Interviewer: The target is a pentapeptide repeat-containing protein from Frankiaceae, possibly just one domain of it: MKRSVTVLGRPPTCDGVPRADLTGANLTDAWLINADLAGAQLTGATLTGARLDGTNLSTAMGLTAAQVAAARGDAWTRLPNDMQRPGSWPPYDPSVDLLVEGS

The starting minibinder is: QISLNNFSIYANLLVQQGKITREELEKMFKEAIEALRKKFADAIERNKGKVSEEELKKLEKRGEYDVKLYEEMYEYLLKKIEQ

Designer: All structures and binding outcomes here are computed predictions, with no measurements behind them.

Interviewer: The first step is Asn6Ala/Tyr10Ile/Asn12His, in the binder's first helix. Asn6 and Asn12 hydrogen-bond to the backbone of target Asp36 and Trp31, respectively; Tyr10 has no steady contact. Predicted gain, loss or no change?

Designer: Gain, making this the incumbent. Both bonds go, but His12 packs against target Ala30 and binder Lys58 bonds to target Ser95. No single mutation can take the credit.

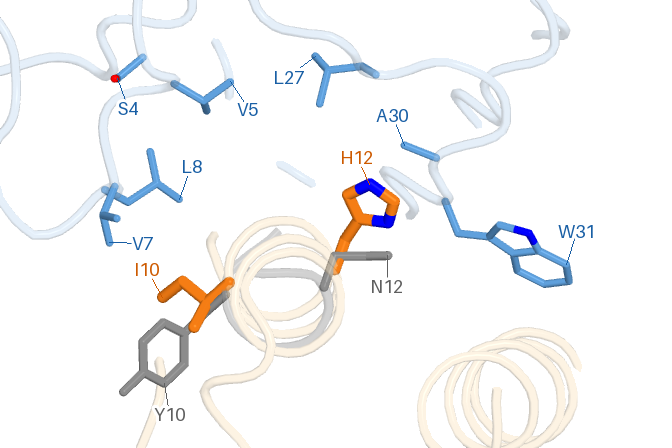
Asn12His and Tyr10Ile near target Val5, Leu8, Ala30 and Trp31, with old side chains gray, new ones orange and target residues blue. The close-ups each come from a single predicted structure, whose polar contacts are dashed; the description keeps to bonds found in a majority of the models.

Interviewer: Lys19, in a loop, makes no lasting contact; Met73, in the third helix, rests on target Trp31. Would Lys19Ile/Met73Phe be a stronger or weaker candidate?

Designer: Weaker, by prediction. Phe73 still meets that tryptophan and Ile19 engages nothing, so the contacts leave this unexplained.

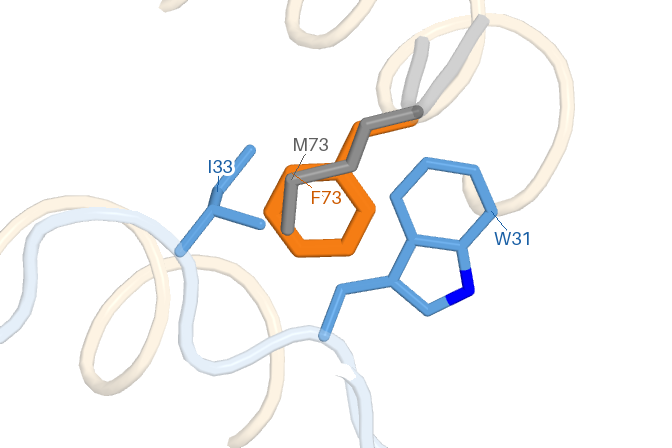
Met73Phe beside target Trp31 and Ile33.

Interviewer: Glu55 grazes target Leu99, while Arg62 packs against target Trp76 and Val96 and salt-bridges to Asp97. Is Glu55Lys/Arg62Leu predicted to bind more tightly or loosely than the incumbent?

Designer: Neither, so the incumbent stays. Leu62 keeps the packing without the salt bridge, suggesting that nonpolar contact matters more here than charge.

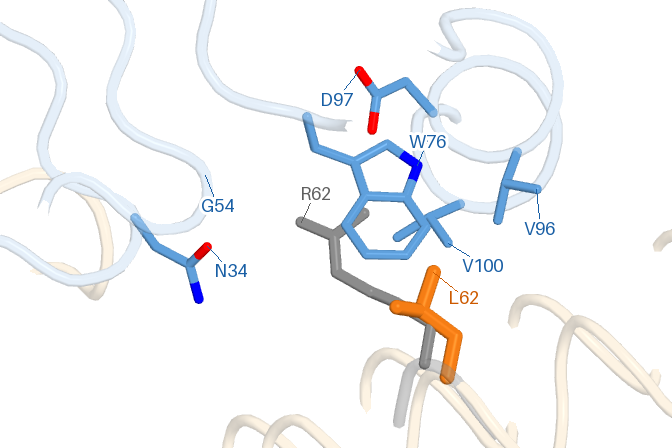
Arg62Leu near target Trp76, Val96 and Asp97.

Interviewer: Asn47 and Leu59 pack against target Leu99, Asn47 also bonding to its backbone; binder Tyr76 lies on target Trp31. What happens with Asn47Ser/Leu59Glu/Tyr76Phe?

Designer: Predicted binding deteriorates. Phe76 keeps its contact, but Ser47 and Glu59 disengage, and the second helix loses contacts with target Val100. A shorter side chain and a charge probably cradle this hydrophobic stretch poorly.

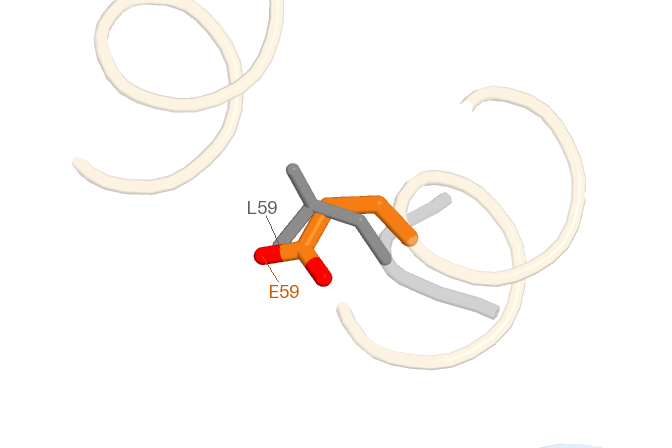
Leu59Glu, with the old binder overlaid on the new pose and no target residue close enough to draw.

Interviewer: Next is His12Asn/Lys30Arg/Tyr76Glu. His12 touches target Ala30, Lys30 nothing steadily, and Tyr76 target Trp31. Gain or loss?

Designer: A predicted loss. Asn12 regains its bond to target Trp31, but Glu76 hardly reaches that ring, and binder Asn5 loses its backbone bond to target Asp36. A carboxylate may cover tryptophan poorly.

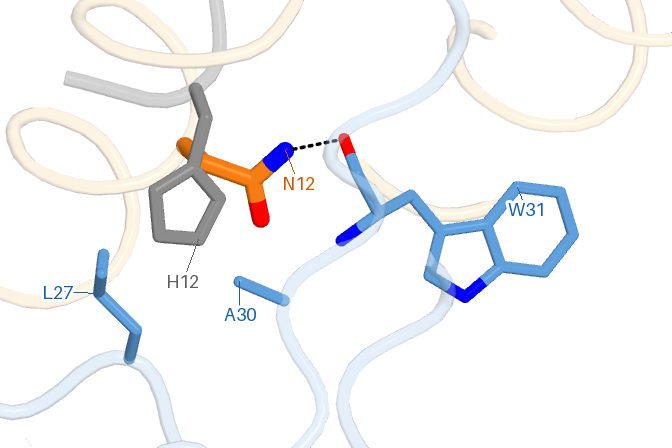
His12Asn beside target Leu27, Ala30 and Trp31.

Interviewer: Gln16 bonds to the backbone of target Asn26, and Tyr76 still covers target Trp31. Is Gln16Lys/Tyr76His a stronger or weaker candidate?

Designer: Weaker, the model suggests. His76 keeps the ring contact, but Lys16 finds no partner. The missing backbone bond may contribute.

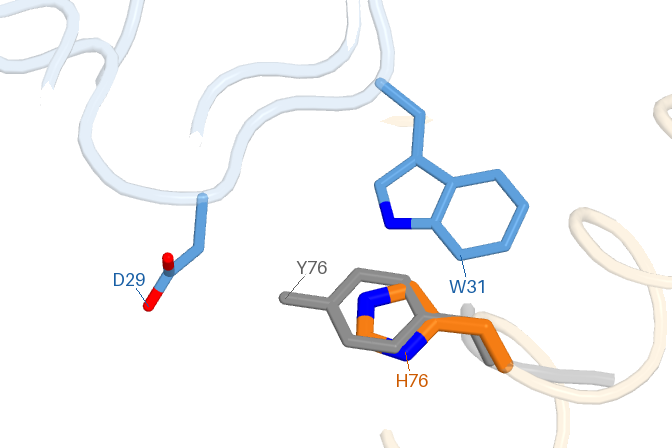
Tyr76His near target Asp29 and Trp31.

Interviewer: Now Ile9Val/Arg62Phe/Leu69Val. On the target, Ile9 contacts Leu32, Ala35 and Leu37; Arg62 contacts Trp76, Val96 and Asp97; Leu69 contacts Ile33 and Asp53. Tighter or looser?

Designer: Looser, as modelled, and the pose shifts. Val9 now meets target Leu22 and Leu32, Phe62 target Trp76 and Leu99, and Val69 target Trp31 and Ile33. All are hydrophobic, so shape may be the problem.

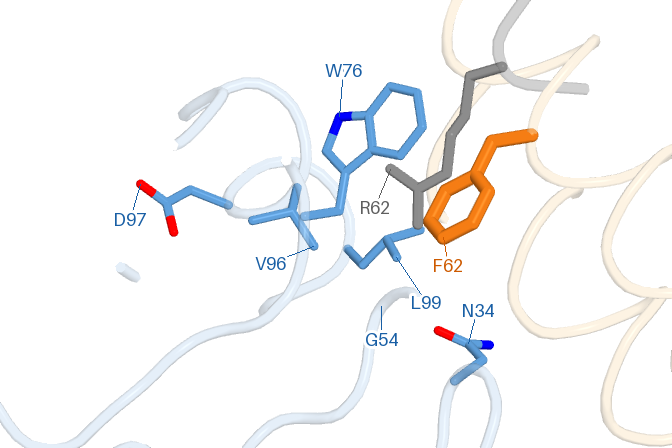
Arg62Phe near target Trp76, Val96, Asp97 and Leu99.

Interviewer: Ser8 sits against target Leu32 and Ile33, bonding to the latter's backbone. What does Ser8Pro do?

Designer: Computed binding deteriorates. The packing survives but the bond goes. Proline has no hydrogen-bond donor and can strain a helix; either could explain it.

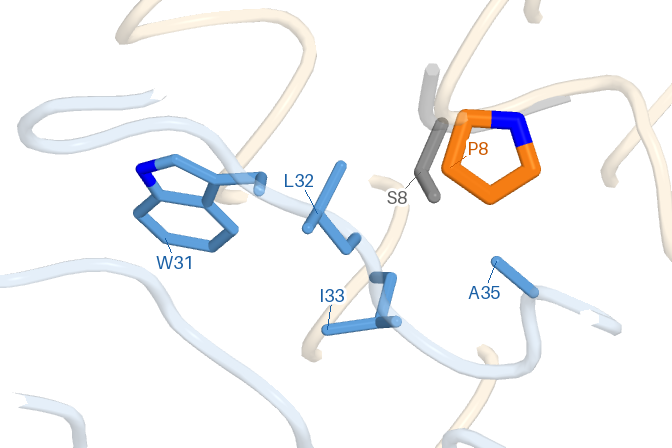
Ser8Pro beside target Leu32 and Ile33.

Interviewer: Leu59 leans on target Leu99, and Glu72 on target Trp31. Gain or loss from Leu59Lys/Glu72Ser?

Designer: A predicted loss, with a shifted pose. Ser72 keeps its contact, but Lys59 lets go and second-helix contacts with target Leu99 and Val100 fall away. That echoes Leu59Glu, suggesting neither charge suits this spot.

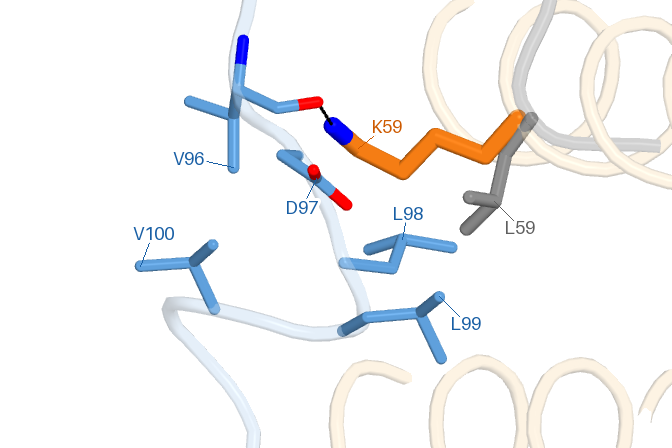
Leu59Lys near target Leu98, Leu99 and Val100.

Interviewer: Gln16 bonds to target Asn26, Ala43 touches target Val100, and Leu59 target Leu99. Would Gln16Ser/Ala43Val/Leu59Lys be stronger or weaker?

Designer: Weaker, by prediction. Ser16 loses the bond, while Lys59 and, faintly, Val43 meet target Leu98 instead. The target's tail seems to reseat, losing its backbone bonds to binder Arg46 and Asn47.

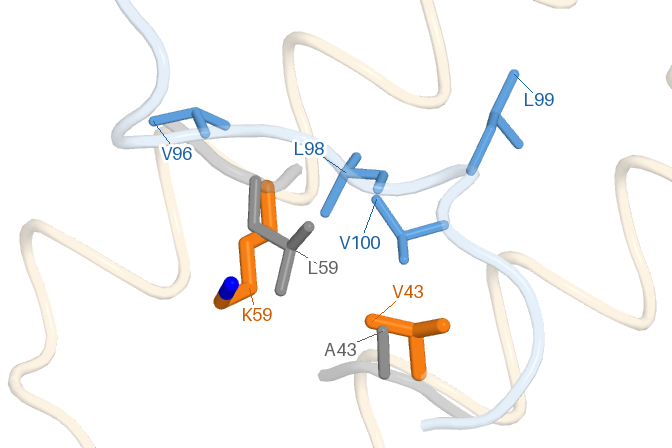
Leu59Lys and Ala43Val near target Leu98, Leu99 and Val100.

Interviewer: Asn5 packs against target Asp36, with a backbone-to-backbone bond; Leu69 touches target Ile33 and Asp53. Does Asn5Gly/Leu69Lys bind more tightly or loosely?

Designer: More tightly, as computed, and it becomes the incumbent. Gly5 keeps the bond, which needs no side chain. Lys69 approaches the like-charged target Arg51, and binder Lys58 loses its salt bridge to target Asp93, so the contacts don't explain the gain.

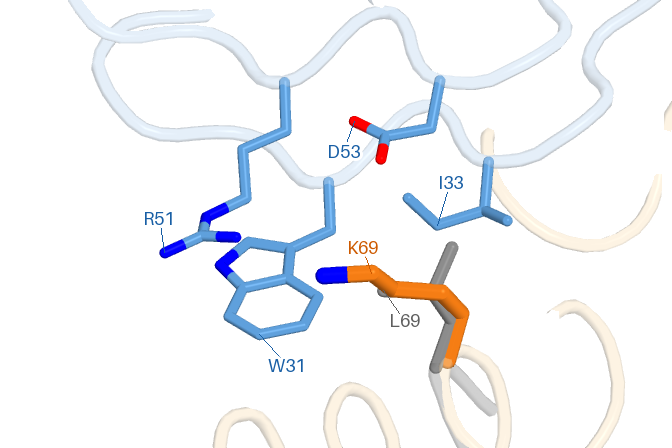
Leu69Lys near target Ile33, Arg51 and Asp53.

Interviewer: Lys39 touches target Val100 and Tyr70 target Ile33; Tyr76 covers target Trp31 and bonds to the backbone of target Asp29. What happens with Lys39Arg/Tyr70Glu/Tyr76Glu?

Designer: Predicted binding deteriorates sharply, and the binder cannot be placed reliably, so new contacts are unknown. Carboxylates facing a nonpolar patch are a plausible cause.

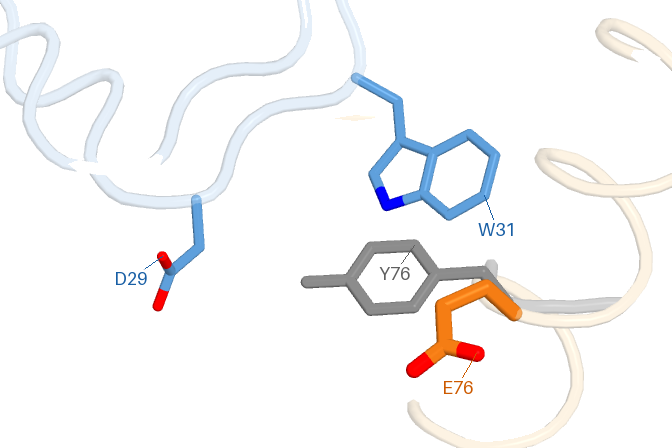
Tyr76Glu with target Asp29 and Trp31.

Interviewer: Now Leu13Met/Lys58Val/Arg62Leu. Leu13 brushes target Ser4, and Lys58 target Asp93, Ser95 and Val96; Arg62 retains its packing and salt bridge. Gain or loss?

Designer: A large predicted loss, with no trustworthy pose. Leu62 was tolerated earlier, so its companions or the changed background may matter. Perhaps removing both positive charges beside the target's acidic tail is too much.

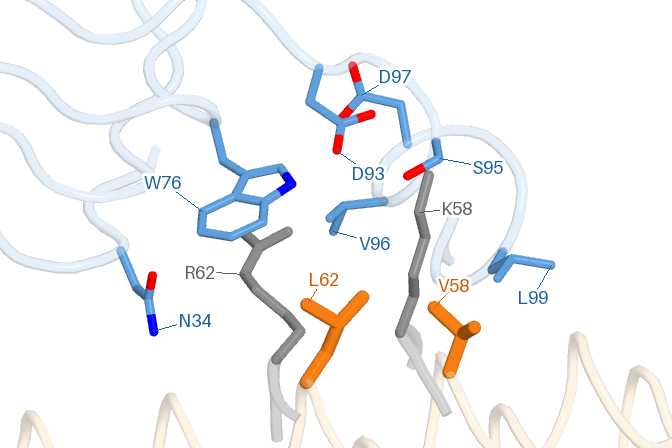
Arg62Leu and Lys58Val with target Trp76, Asp93, Val96 and Asp97.

Interviewer: Gln17 skims target Val5, Arg46 bonds to the backbone of target Leu99 and Val100, and Tyr76 engages target Asp29 and Trp31. Is Gln17Val/Arg46Ser/Tyr76Ser stronger or weaker?

Designer: Neither; it is modelled as equivalent and isn't kept. Val17 disengages, Ser46 touches target Ser103, and Ser76 both packs against and hydrogen-bonds to target Trp31. Apparently binder position 76 can do without a ring.

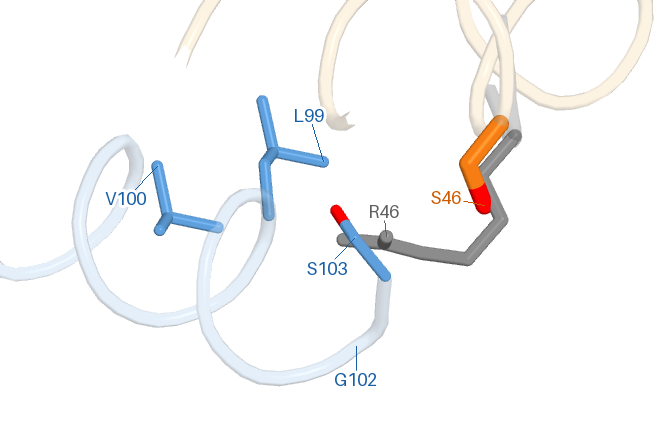
Arg46Ser near target Leu99, Val100 and Ser103.

Interviewer: Leu13 only brushes target Ser4. Does Leu13Phe bind more tightly or loosely?

Designer: More tightly, by prediction, giving a new incumbent. Phe13 packs against target Leu27, and binder Lys69 settles against target Asp53. This mutation acts alone, and its larger ring probably reaches hydrophobic surface that leucine misses.

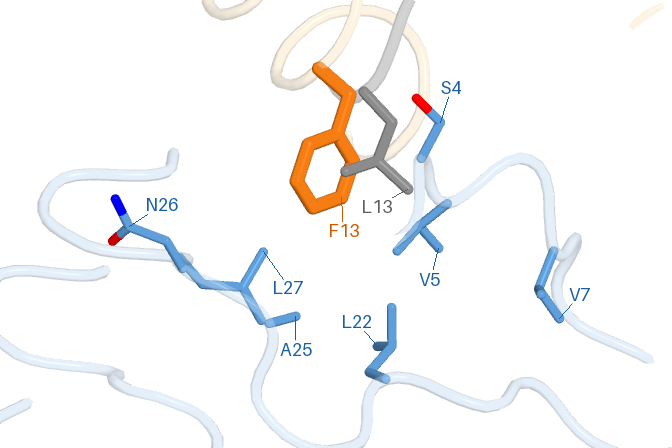
Leu13Phe near target Ser4, Leu22 and Leu27.

Interviewer: Leu36 has no steady partner, Glu55 grazes target Leu99, and Met73 rests on target Trp31. What happens with Leu36Arg/Glu55Gln/Met73Ala?

Designer: Computed binding deteriorates. Arg36 reaches target Asn34, Gln55 stays peripheral, and Ala73 still touches the tryptophan. Alanine may cover it less well, or losing Leu36 may unsettle the binder's fold.

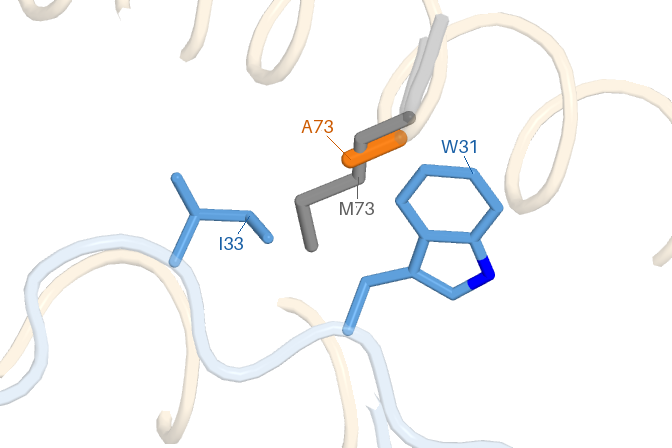
Met73Ala beside target Trp31 and Ile33.

Interviewer: Leu4 and Ala6 lightly touch target Asn34 and Leu8, respectively; His12 packs against target Ala30 and bonds to the backbone of target Asn26. Gain or loss from Leu4Glu/Ala6His/His12Gln?

Designer: A large predicted loss. Glu4 and His6 make only glancing contact, while Gln12 keeps target Ala30 and moves its bond to target Trp31. These modest changes don't account for the size of the drop.

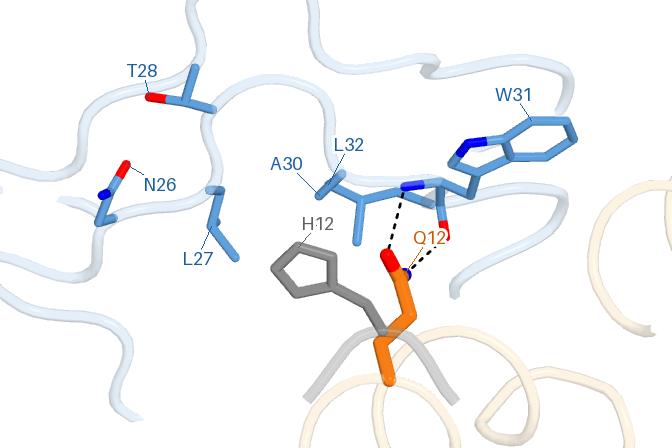
His12Gln near target Asn26, Ala30 and Trp31.

Interviewer: Lys58 just reaches target Ser95 and Val96. Would Lys58Arg be stronger or weaker?

Designer: Neither, in the prediction, so Lys58 stays. Arg58 only grazes target Ser95; either positive side chain seems to serve at this edge.

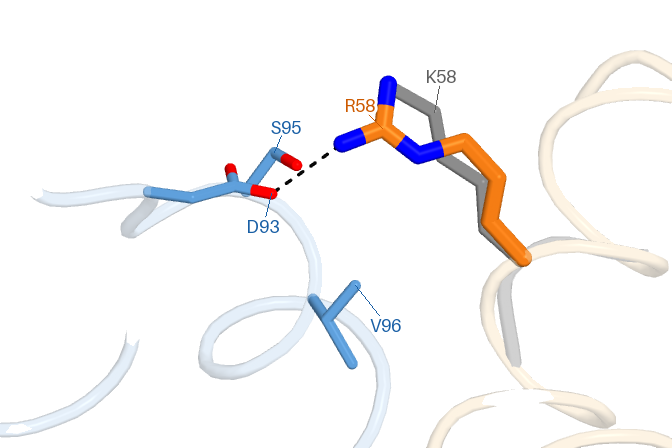
Lys58Arg near target Asp93, Ser95 and Val96.

Interviewer: Which design comes out best overall?

Designer: The one carrying Asn5Gly/Asn6Ala/Tyr10Ile/Asn12His/Leu13Phe/Leu69Lys, predicted to bind far better than the start, with a confidently modelled interface: QISLGAFSIIAHFLVQQGKITREELEKMFKEAIEALRKKFADAIERNKGKVSEEELKKLEKRGEYDVKKYEEMYEYLLKKIEQ

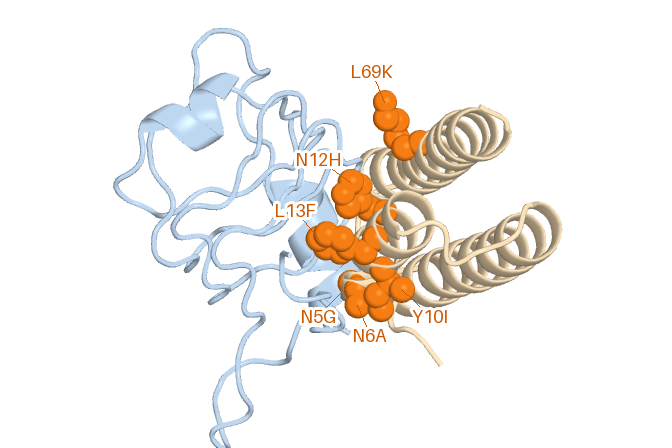
The final complex, target pale blue and binder pale orange, with side chains that differ from the start as orange spheres.

Interviewer: What does this target want from a binder?

Designer: The predictions favor a first helix that hydrogen-bonds to the target's backbone: Gly5 to Asp36, Ser8 to Ile33, and His12 and Gln16 to Asn26. Hydrophobic side chains lie alongside, with Ile9 on target Ala35 and Leu37, and Phe13, the clearest single gain, on target Leu27.

On the third helix, they favor keeping Tyr70 against target Ile33, and Glu72, Met73 and Tyr76 around target Trp31, though serine at 76 passes in one combination. Binder Tyr65 and Lys69 pair with target Asp53, the lysine now through a salt bridge despite target Arg51 nearby. Binder position 62 suits a side chain that packs against target Trp76 and Val96.

The target's tail favors a largely nonpolar cradle: binder Leu59 and Asn47 hold Leu99, the asparagine also bonding to its backbone, while binder Lys39, Phe40 and Ala43 surround Val100.

The predictions argue against proline at binder position 8. More tentatively, since these mutations come in groups, they disfavor charge at 59, glutamate at 70 or 76, and removing the positive charges at 58 and 62 together.